The target is the addiction module antidote protein from unclassified Betaproteobacteria.

Target sequence: MAAAYLEAAIEDGDQGALMMALRHVAQAQGGVAEIARRSHLSREATYRMLSKDGNPELRSFTALLAGAGLRLSVRPMESRVKKAA

Starting nanobody binder, numbered sequentially along its chain: QLQLVESGGGLVQAGGSLRLSCTASGFTGYMGWFRQGPGKEREFVASITRKTRSTNYADSVKGRFTISRDNAKNTLYLQMNSLKSEDTAVYYCAARARSYGFFGSFEEYVDYWGKGTRVTVSS

A model of the two together, with the target as the first chain:
Amino acid sequence: MAAAYLEAAIEDGDQGALMMALRHVAQAQGGVAEIARRSHLSREATYRMLSKDGNPELRSFTALLAGAGLRLSVRPMESRVKKAA
Amino acid sequence: QLQLVESGGGLVQAGGSLRLSCTASGFTGYMGWFRQGPGKEREFVASITRKTRSTNYADSVKGRFTISRDNAKNTLYLQMNSLKSEDTAVYYCAARARSYGFFGSFEEYVDYWGKGTRVTVSS
């Protein structure tokens, strides 16, 4: 559920929305402070990164995902064809 | 050729309310509203994402305007309350095409524009 939620935010194409979605995941998994602990990041930095204005470095973003039990993966872009809505 | 058609503009007294609508002819991702007042440059008003419904507002309209969308109807709305004479403008619906992984702010990149609907706020 967390992964599908975050993928929806990625699809939306807004970085602030993605950071807020990750904050919501953290809140559901025991809170932002707990995710910061699991991710080996300071509590203050984690609150700041998980905000509409957050812009974490790549290593911090992947650490936050790992703290939430998630990993980053990539796949080929699909052909742009019309699909049933 | 995605088309965006705005409606709901008109004349309203200061302190009043108005609701704008924008119907899209097909799929839209990120959507929003811009406006252009007399003698001014076009400015961002509000935006809303498709799936998570995350919203952004210009400071000048926060607390007074509410953006929303109905994805089943391909329709974007702007509820404008507590209108001021400074809100007088042509309001444009704007949309971004489908795009995976693009993280620019809405105002940095817009693919489609509507023709606009005029809002006049009298004192």

All structures and outcomes here are computed rather than measured, so every verdict on binding is a prediction drawn from a modeled interface.

Candidate 1: What happens when the starting binder's Lys51 changes to Arg?

Result: Predicted binding is about the same, and the starting design stays. Like lysine, arginine lies against the target's helical Ala8 and Asp12, forms a salt bridge with Glu11 and keeps a backbone hydrogen bond to Asp12. The two positive side chains appear interchangeable here.

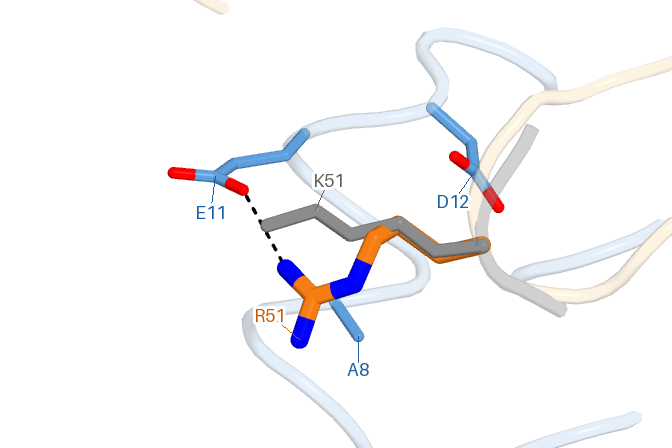
Binder Lys51 to Arg beside target Ala8, Glu11 and Asp12, with the old side chain gray, the new one orange and target residues blue. Throughout, dashed lines are the polar contacts of just the one model drawn; the discussion ignores those that don't recur across predictions.

Candidate 2: How does the binder fare with Arg53 to Tyr, Arg98 to Gly, Phe103 to Arg and Gly104 to Ser?

Result: The changes leave predicted binding essentially level, and none is kept. Phe103 rested on target Ile10, Gly13, Asp14, Gln15 and Leu18, whereas Arg103 makes only a backbone hydrogen bond with Gly13. The other changed positions hardly reached the target. New contacts elsewhere, including binder Phe27 against target Lys82, may offset the loss.

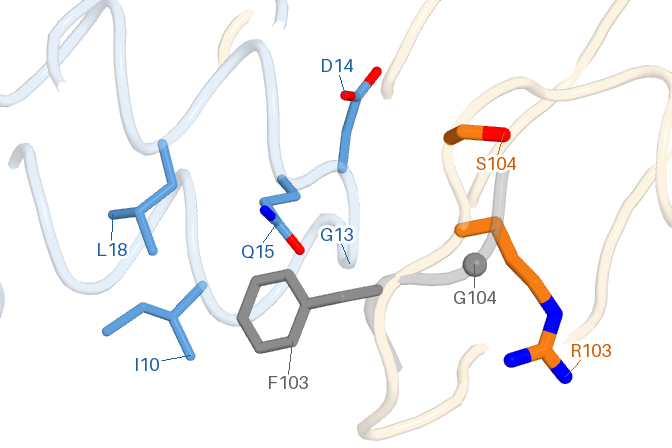
Binder Phe103 to Arg and Gly104 to Ser, with target Ile10, Gly13, Asp14, Gln15 and Leu18.

Candidate 3: What does binder Gly104 to Ser do alone?

Result: It makes no appreciable difference to predicted binding and is not adopted. Glycine only grazed target Gly13, and serine finds no lasting contact, so little seems to depend on this position in the current pose.

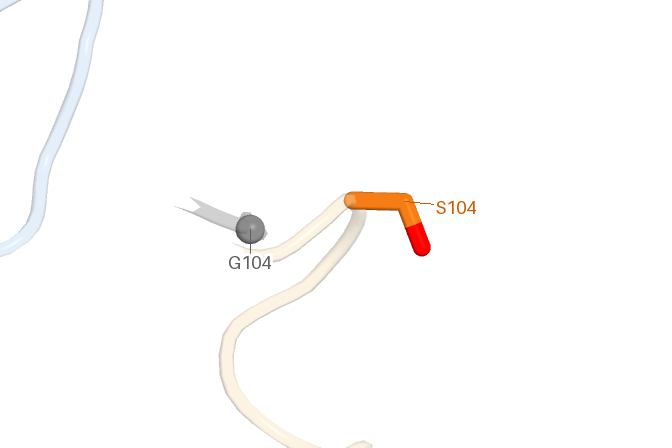
Binder Gly104 to Ser, with no target residue close enough to draw.

Candidate 4: What follows from changing binder Thr49 to Gly, Lys51 to Tyr, Arg53 to Gly and Tyr100 to Pro?

Result: The set is predicted to impair binding and is dropped. No reliable pose emerges, so the new contacts are unknown. Removing the side chains that bonded Thr49 to target Asp12 and Lys51 to target Glu11 may contribute, as may altered loop flexibility, but no single change can be blamed.

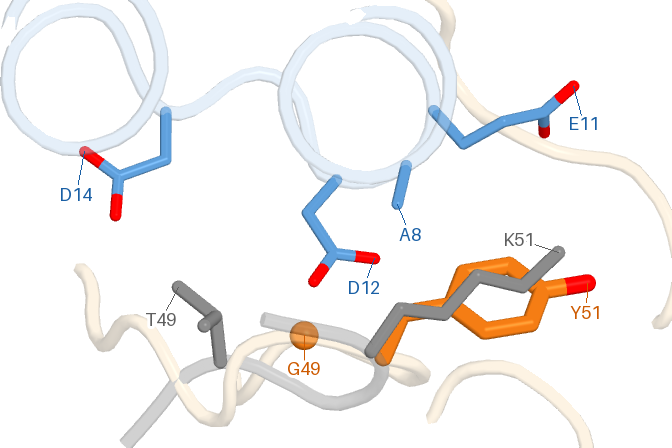
Binder Lys51 to Tyr and Thr49 to Gly, with target Ala8, Glu11, Asp12 and Asp14.

Candidate 5: What about Tyr100 to Pro with Phe103 to Pro in the binder?

Result: This pair is predicted to impair binding, so the starting design stands. The ring that covered target Ile10 and Leu18 is gone, while Tyr100 had only brushed target Arg80. The binder cannot be placed with confidence. Two nearby prolines might distort its loop, though their separate effects are unknown.

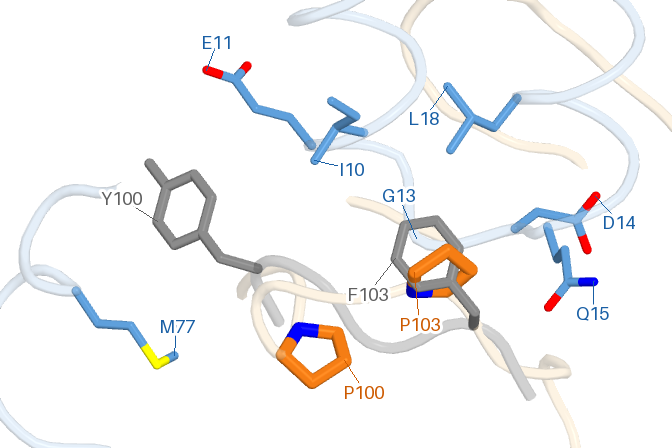
Binder Phe103 to Pro and Tyr100 to Pro, with target residues including Ile10, Leu18 and Met77.

Candidate 6: How does changing binder Arg50 to Tyr turn out?

Result: Binding is predicted to hold steady, and the change is left behind. Arginine scarcely met target Asp12, while Tyr50 makes a backbone hydrogen bond to it. Binder Asn56, however, loses its hydrogen bond to target Lys52, which may cancel the gain.

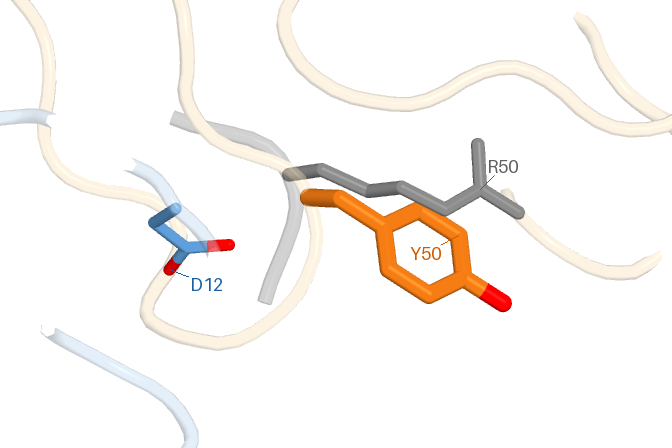
Binder Arg50 to Tyr beside target Asp12.

Candidate 7: What is the effect of binder Lys51 to Phe, Ser99 to Arg, Phe103 to Pro and Gly104 to Ser?

Result: The combination is predicted to improve binding and becomes the best design so far. Phe51 gives up the salt bridge to target Glu11 but lies against Ala8, Glu11 and Asp12, retaining the backbone hydrogen bond. A flat ring may suit the carbon-rich parts of those helix residues. Binder Pro103 loses most of phenylalanine's contacts, and Arg99 and Ser104 make little or none, so the contacts explain the gain only partly.

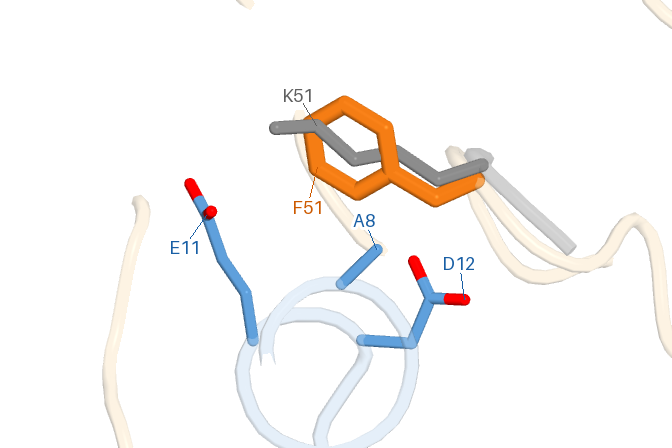
Binder Lys51 to Phe beside target Ala8, Glu11 and Asp12.

Candidate 8: How does that binder respond to Gly29 to Arg, Thr52 to Ile, Ser54 to Met and Gly101 to Ala?

Result: Together they are predicted to improve binding, and all are carried forward. Unlike glycine, Arg29 reaches target Glu11, forming a salt bridge and a hydrogen bond to its backbone. Ile52 trades threonine's side-chain bond to target Asp12 for wider contact across Tyr5, Ala8, Ala9 and Ala17. Met54 settles on target Ala17, Met20 and His24, where serine made little contact, while Ala101 has no stable partner.

The pose shifts, with binder Arg99 now pairing with target Glu11 and binder Tyr30 leaving target Asp14. Both charge pairing and fuller hydrophobic coverage plausibly help.

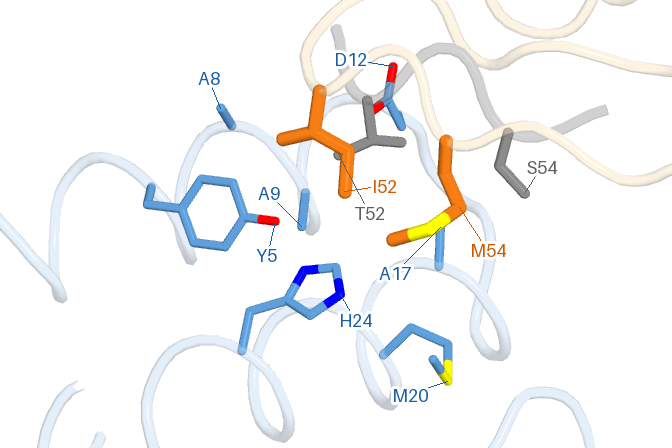
Binder Thr52 to Ile and Ser54 to Met, with target Tyr5, Ala8, Ala9, Asp12, Ala17, Met20 and His24.

Candidate 9: What comes of returning binder Phe51 to Lys and Met54 to Ser?

Result: The reversal is predicted to impair binding, so candidate 8 remains the best design so far. Lys51 regains its salt bridge to target Glu11, but binder Arg29 loses its own. Ser54 still meets target Ala17 but no longer reaches Met20 or His24. The design seems to swap one charge pair for another while surrendering helix coverage.

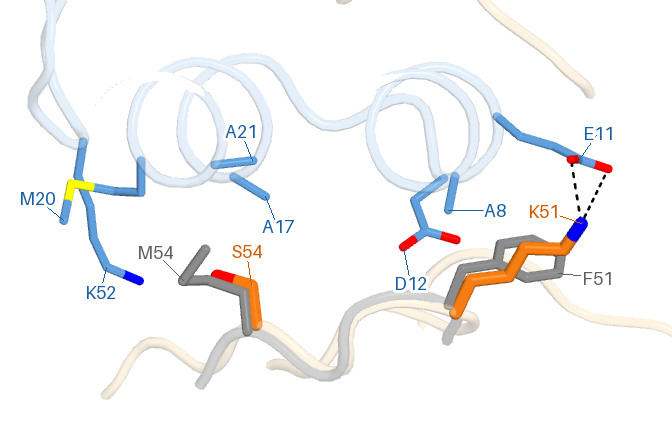
Binder Phe51 to Lys and Met54 to Ser, with target residues including Glu11, Ala17 and Met20.

Candidate 10: What happens with binder Tyr30 to Thr and Tyr100 to Ile?

Result: These changes are predicted to improve binding, and both join the best design so far. Neither tyrosine had a lasting target contact. Thr30 merely skims target Asp14 and Ile100 skims target Gly13, so direct contacts do not explain the gain.

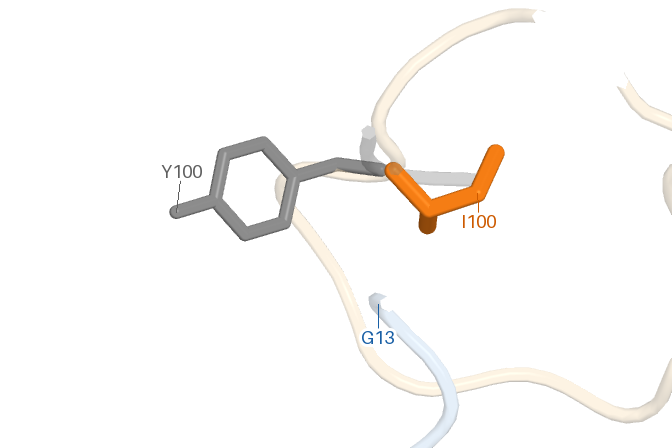
Binder Tyr100 to Ile near target Gly13.

Candidate 11: How do binder Phe51 to Met and Arg96 to Gln compare with the best design so far?

Result: They are predicted to impair binding and are discarded. Met51 stays on target Ala8 and Asp12 but lacks the ring's contact with Glu11. Gln96 loses arginine's hydrogen bond to the target Asp12 backbone, and binder Arg29 loses its salt bridge. A looser hold on this acidic patch may outweigh new contacts from binder Phe102.

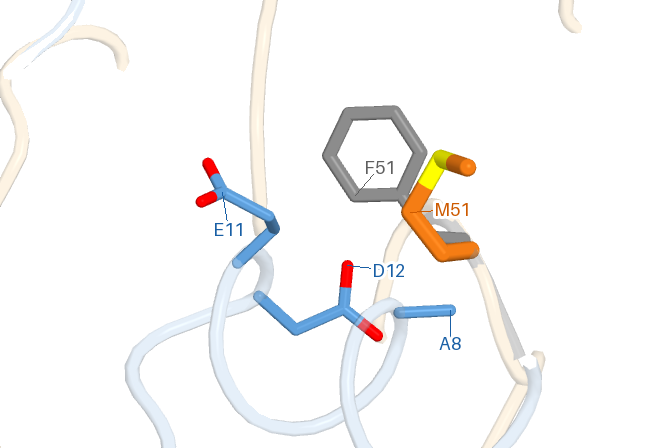
Binder Phe51 to Met beside target Ala8, Glu11 and Asp12.

Candidate 12: What if the binder takes Arg29 to Lys, Thr30 to Lys, Phe51 to His and Pro103 to His?

Result: The group is predicted to impair binding and is not kept. Lys30 gains a salt bridge to target Asp14 and His51 adds hydrogen bonds to target Ala8 and Asp12, but Lys29 lacks arginine's salt bridge to target Glu11. His103 remains peripheral. As the pose moves, binder Thr49 and Arg50 lose their hydrogen bonds to target Asp12, suggesting that new polar contacts can cost established ones.

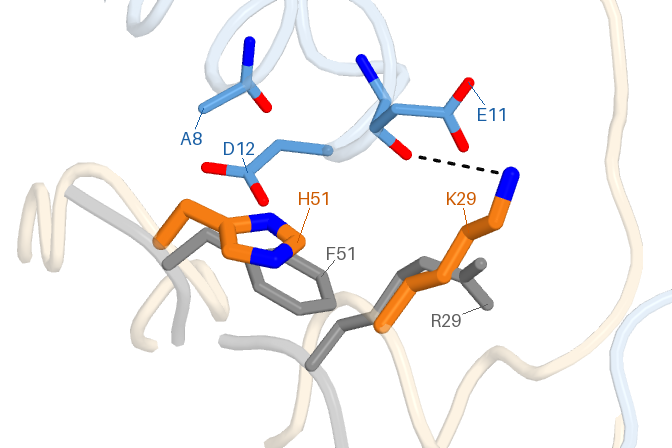
Binder Phe51 to His and Arg29 to Lys, with target Ala8, Glu11 and Asp12.

Candidate 13: What does binder Ser105 to Pro do?

Result: This single change is predicted to improve binding, giving a new best design so far. Serine had no stable contact, whereas proline rests on target Gln15. The pose adjusts, bringing binder Phe102 onto target Leu18 and Phe61, and binder Pro103 onto target Ile10. Proline restricts the backbone and may hold the loop in a shape that fits this hydrophobic patch.

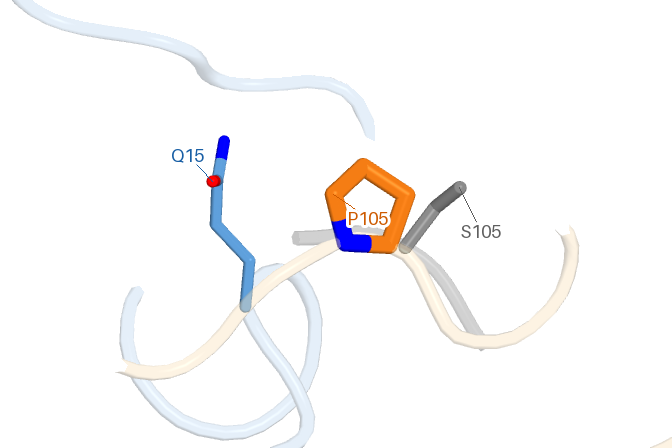
Binder Ser105 to Pro beside target Gln15, with the old binder laid onto the new pose.

Candidate 14: How does the binder fare with Arg29 to Leu, Thr30 to Ser, Arg99 to Ser and Pro103 to Phe?

Result: The changes are predicted to impair binding, and candidate 13 stays. Both arginine salt bridges to target Glu11 disappear, while position 30 remains marginal. Phe103 covers much of proline's site, but neither it nor binder Phe102 now rests on target Leu18. Lost charge pairing and poorer loop packing could each contribute.

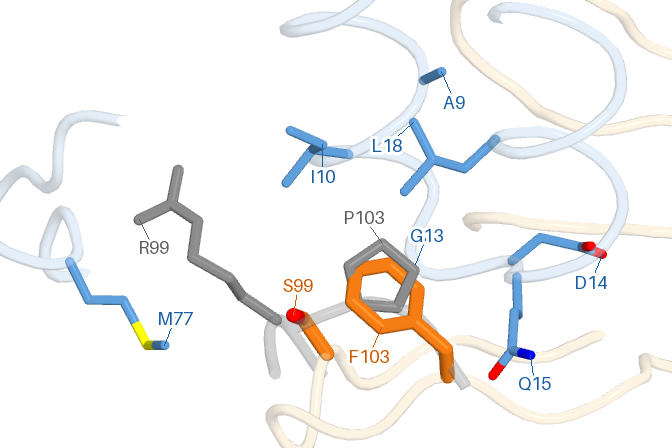
Binder Pro103 to Phe and Arg99 to Ser, with target residues including Ile10, Gln15, Leu18 and Met77.

Candidate 15: What follows from binder Arg29 to Tyr, Arg50 to Ser, Phe102 to Tyr and Pro105 to Asn?

Result: This set is predicted to impair binding severely and is rejected. Tyr29 cannot replace the salt bridge to target Glu11, although Ser50 preserves the backbone bond to target Asp12. Tyr102 leaves target Leu18 and Phe61, Asn105 leaves target Gln15, and binder Pro103 loses much of its footing. A more polar, less constrained loop may fit this patch poorly.

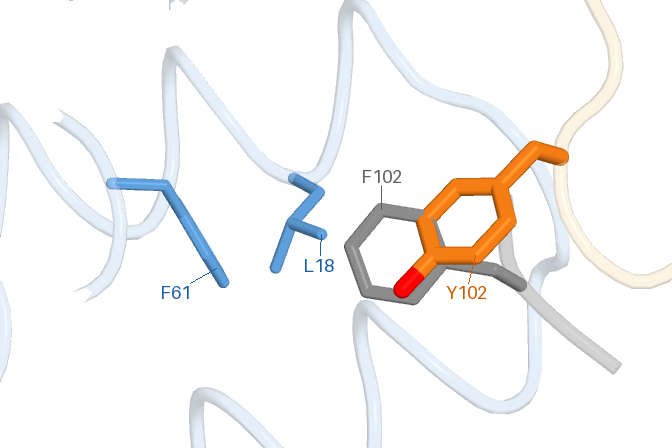
Binder Phe102 to Tyr, with target Leu18 and Phe61.

Candidate 16: What about Arg29 to His, Thr49 to Arg, Arg99 to Tyr and Ser104 to Thr in the binder?

Result: Predicted binding is greatly impaired, and nothing is retained. The replaced residues had supplied salt bridges to target Glu11, a hydrogen bond to Asp12 and backbone bonds with Gly13 and Gln15. Disturbing so many anchors is a plausible cause, but without a trustworthy pose the new contacts cannot be read.

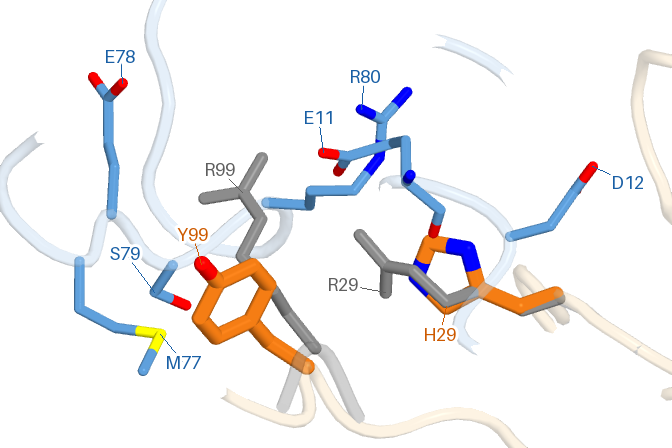
Binder Arg99 to Tyr and Arg29 to His, laid onto the earlier design's pose, with target residues including Glu11, Asp12 and Met77.

Candidate 17: What is the effect of binder Pro103 to Thr?

Result: On its own, it is predicted to impair binding sharply, so proline stays. Pro103 nestled against target Ile10, Gly13, Asp14, Gln15 and Leu18, whereas threonine keeps no consistent contact. Binder Phe102 also leaves target Phe61, and binder Arg99 leaves target Met77. Proline probably provides both a nonpolar surface and a backbone shape that positions its neighbors.

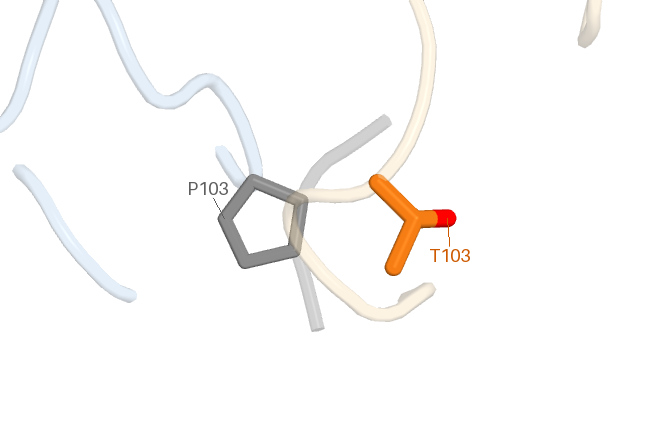
Binder Pro103 to Thr, with the old binder laid onto the new pose and no target residue close enough to draw.

Candidate 18: How does the binder respond to Arg29 to Tyr, Thr30 to Ala, Phe51 to Lys and Pro103 to Trp?

Result: The combination is predicted to impair binding greatly and is set aside. Lys51 forms a salt bridge to target Glu11, but those from binder positions 29 and 99 are lost, and Ala30 has no lasting contact. Trp103 reaches target Ile10, Gly13, Gln15 and Leu18, yet binder Phe102 comes off Leu18. The bulky ring may occupy proline's site without preserving the surrounding fit.

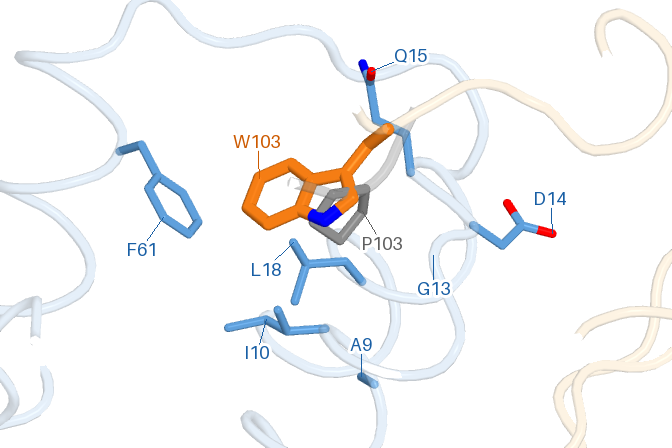
Binder Pro103 to Trp, with target residues including Ile10, Gln15, Leu18 and Phe61.

Candidate 19: What happens when binder Thr49 changes to Lys?

Result: Lysine is predicted to impair binding by a wide margin and is not adopted. It gains a salt bridge to target Asp14 but loses threonine's hydrogen bond and close fit with Asp12. Binder Ile52 also slips off target Ala8, and binder Met54 off target His24. A compact hydrogen-bonding side chain appears to matter more here than complementary charge.

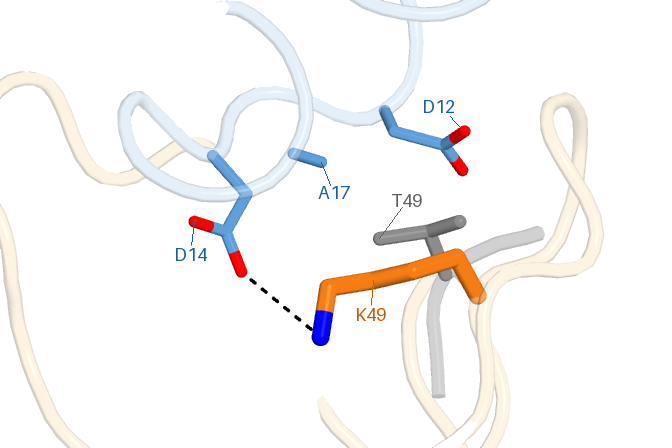
Binder Thr49 to Lys beside target Asp12, Asp14 and Ala17.

The best design overall is candidate 13, which includes the changes from candidates 7, 8 and 10. It is predicted to bind far better than the starting nanobody, with moderate confidence in its modeled interface.

Final sequence: QLQLVESGGGLVQAGGSLRLSCTASGFTRTMGWFRQGPGKEREFVASITRFIRMTNYADSVKGRFTISRDNAKNTLYLQMNSLKSEDTAVYYCAARARRIAFPSPFEEYVDYWGKGTRVTVSS

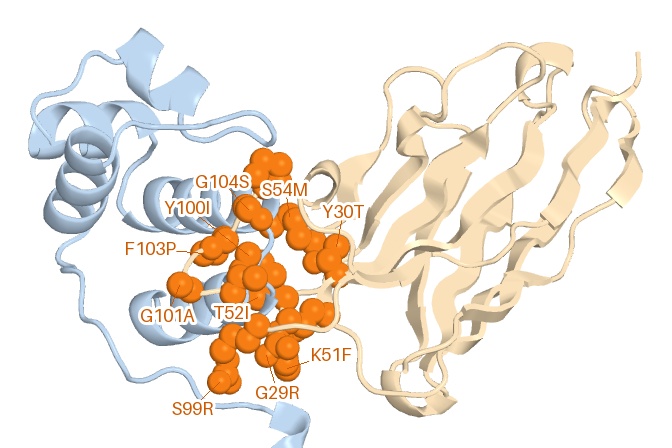
The whole final complex, with the target pale blue, the binder pale orange and side chains that differ from the start as orange spheres.

The predictions favor a binder that grips the target's acidic Glu11 and Asp12 and covers the nonpolar surfaces nearby. Arginines at binder positions 29 and 99 pair with target Glu11, while compact Thr49 and backbone hydrogen bonds from binder positions 50 to 52 hold target Asp12. Along the target's helices, the favored designs place aromatic Phe51 over target Ala8 and Glu11, branched Ile52 on target Tyr5, Ala8 and Ala9, and long, nonpolar Met54 on target Ala17, Met20 and His24. These hydrophobic residues and the arginines arrived in groups, so their individual shares are uncertain.

Single changes give the clearest support to binder Thr49, Pro103 and Pro105. The prolines appear to shape a loop that covers target Ile10, sets binder Phe102 on target Leu18 and Phe61, and lets the backbone of binder Ser104 bond with target Gly13 and Gln15. The predictions argue against a long, charged side chain at binder position 49, polar replacements for these prolines, and combinations that remove the paired arginines or buy a new salt bridge at the expense of existing packing.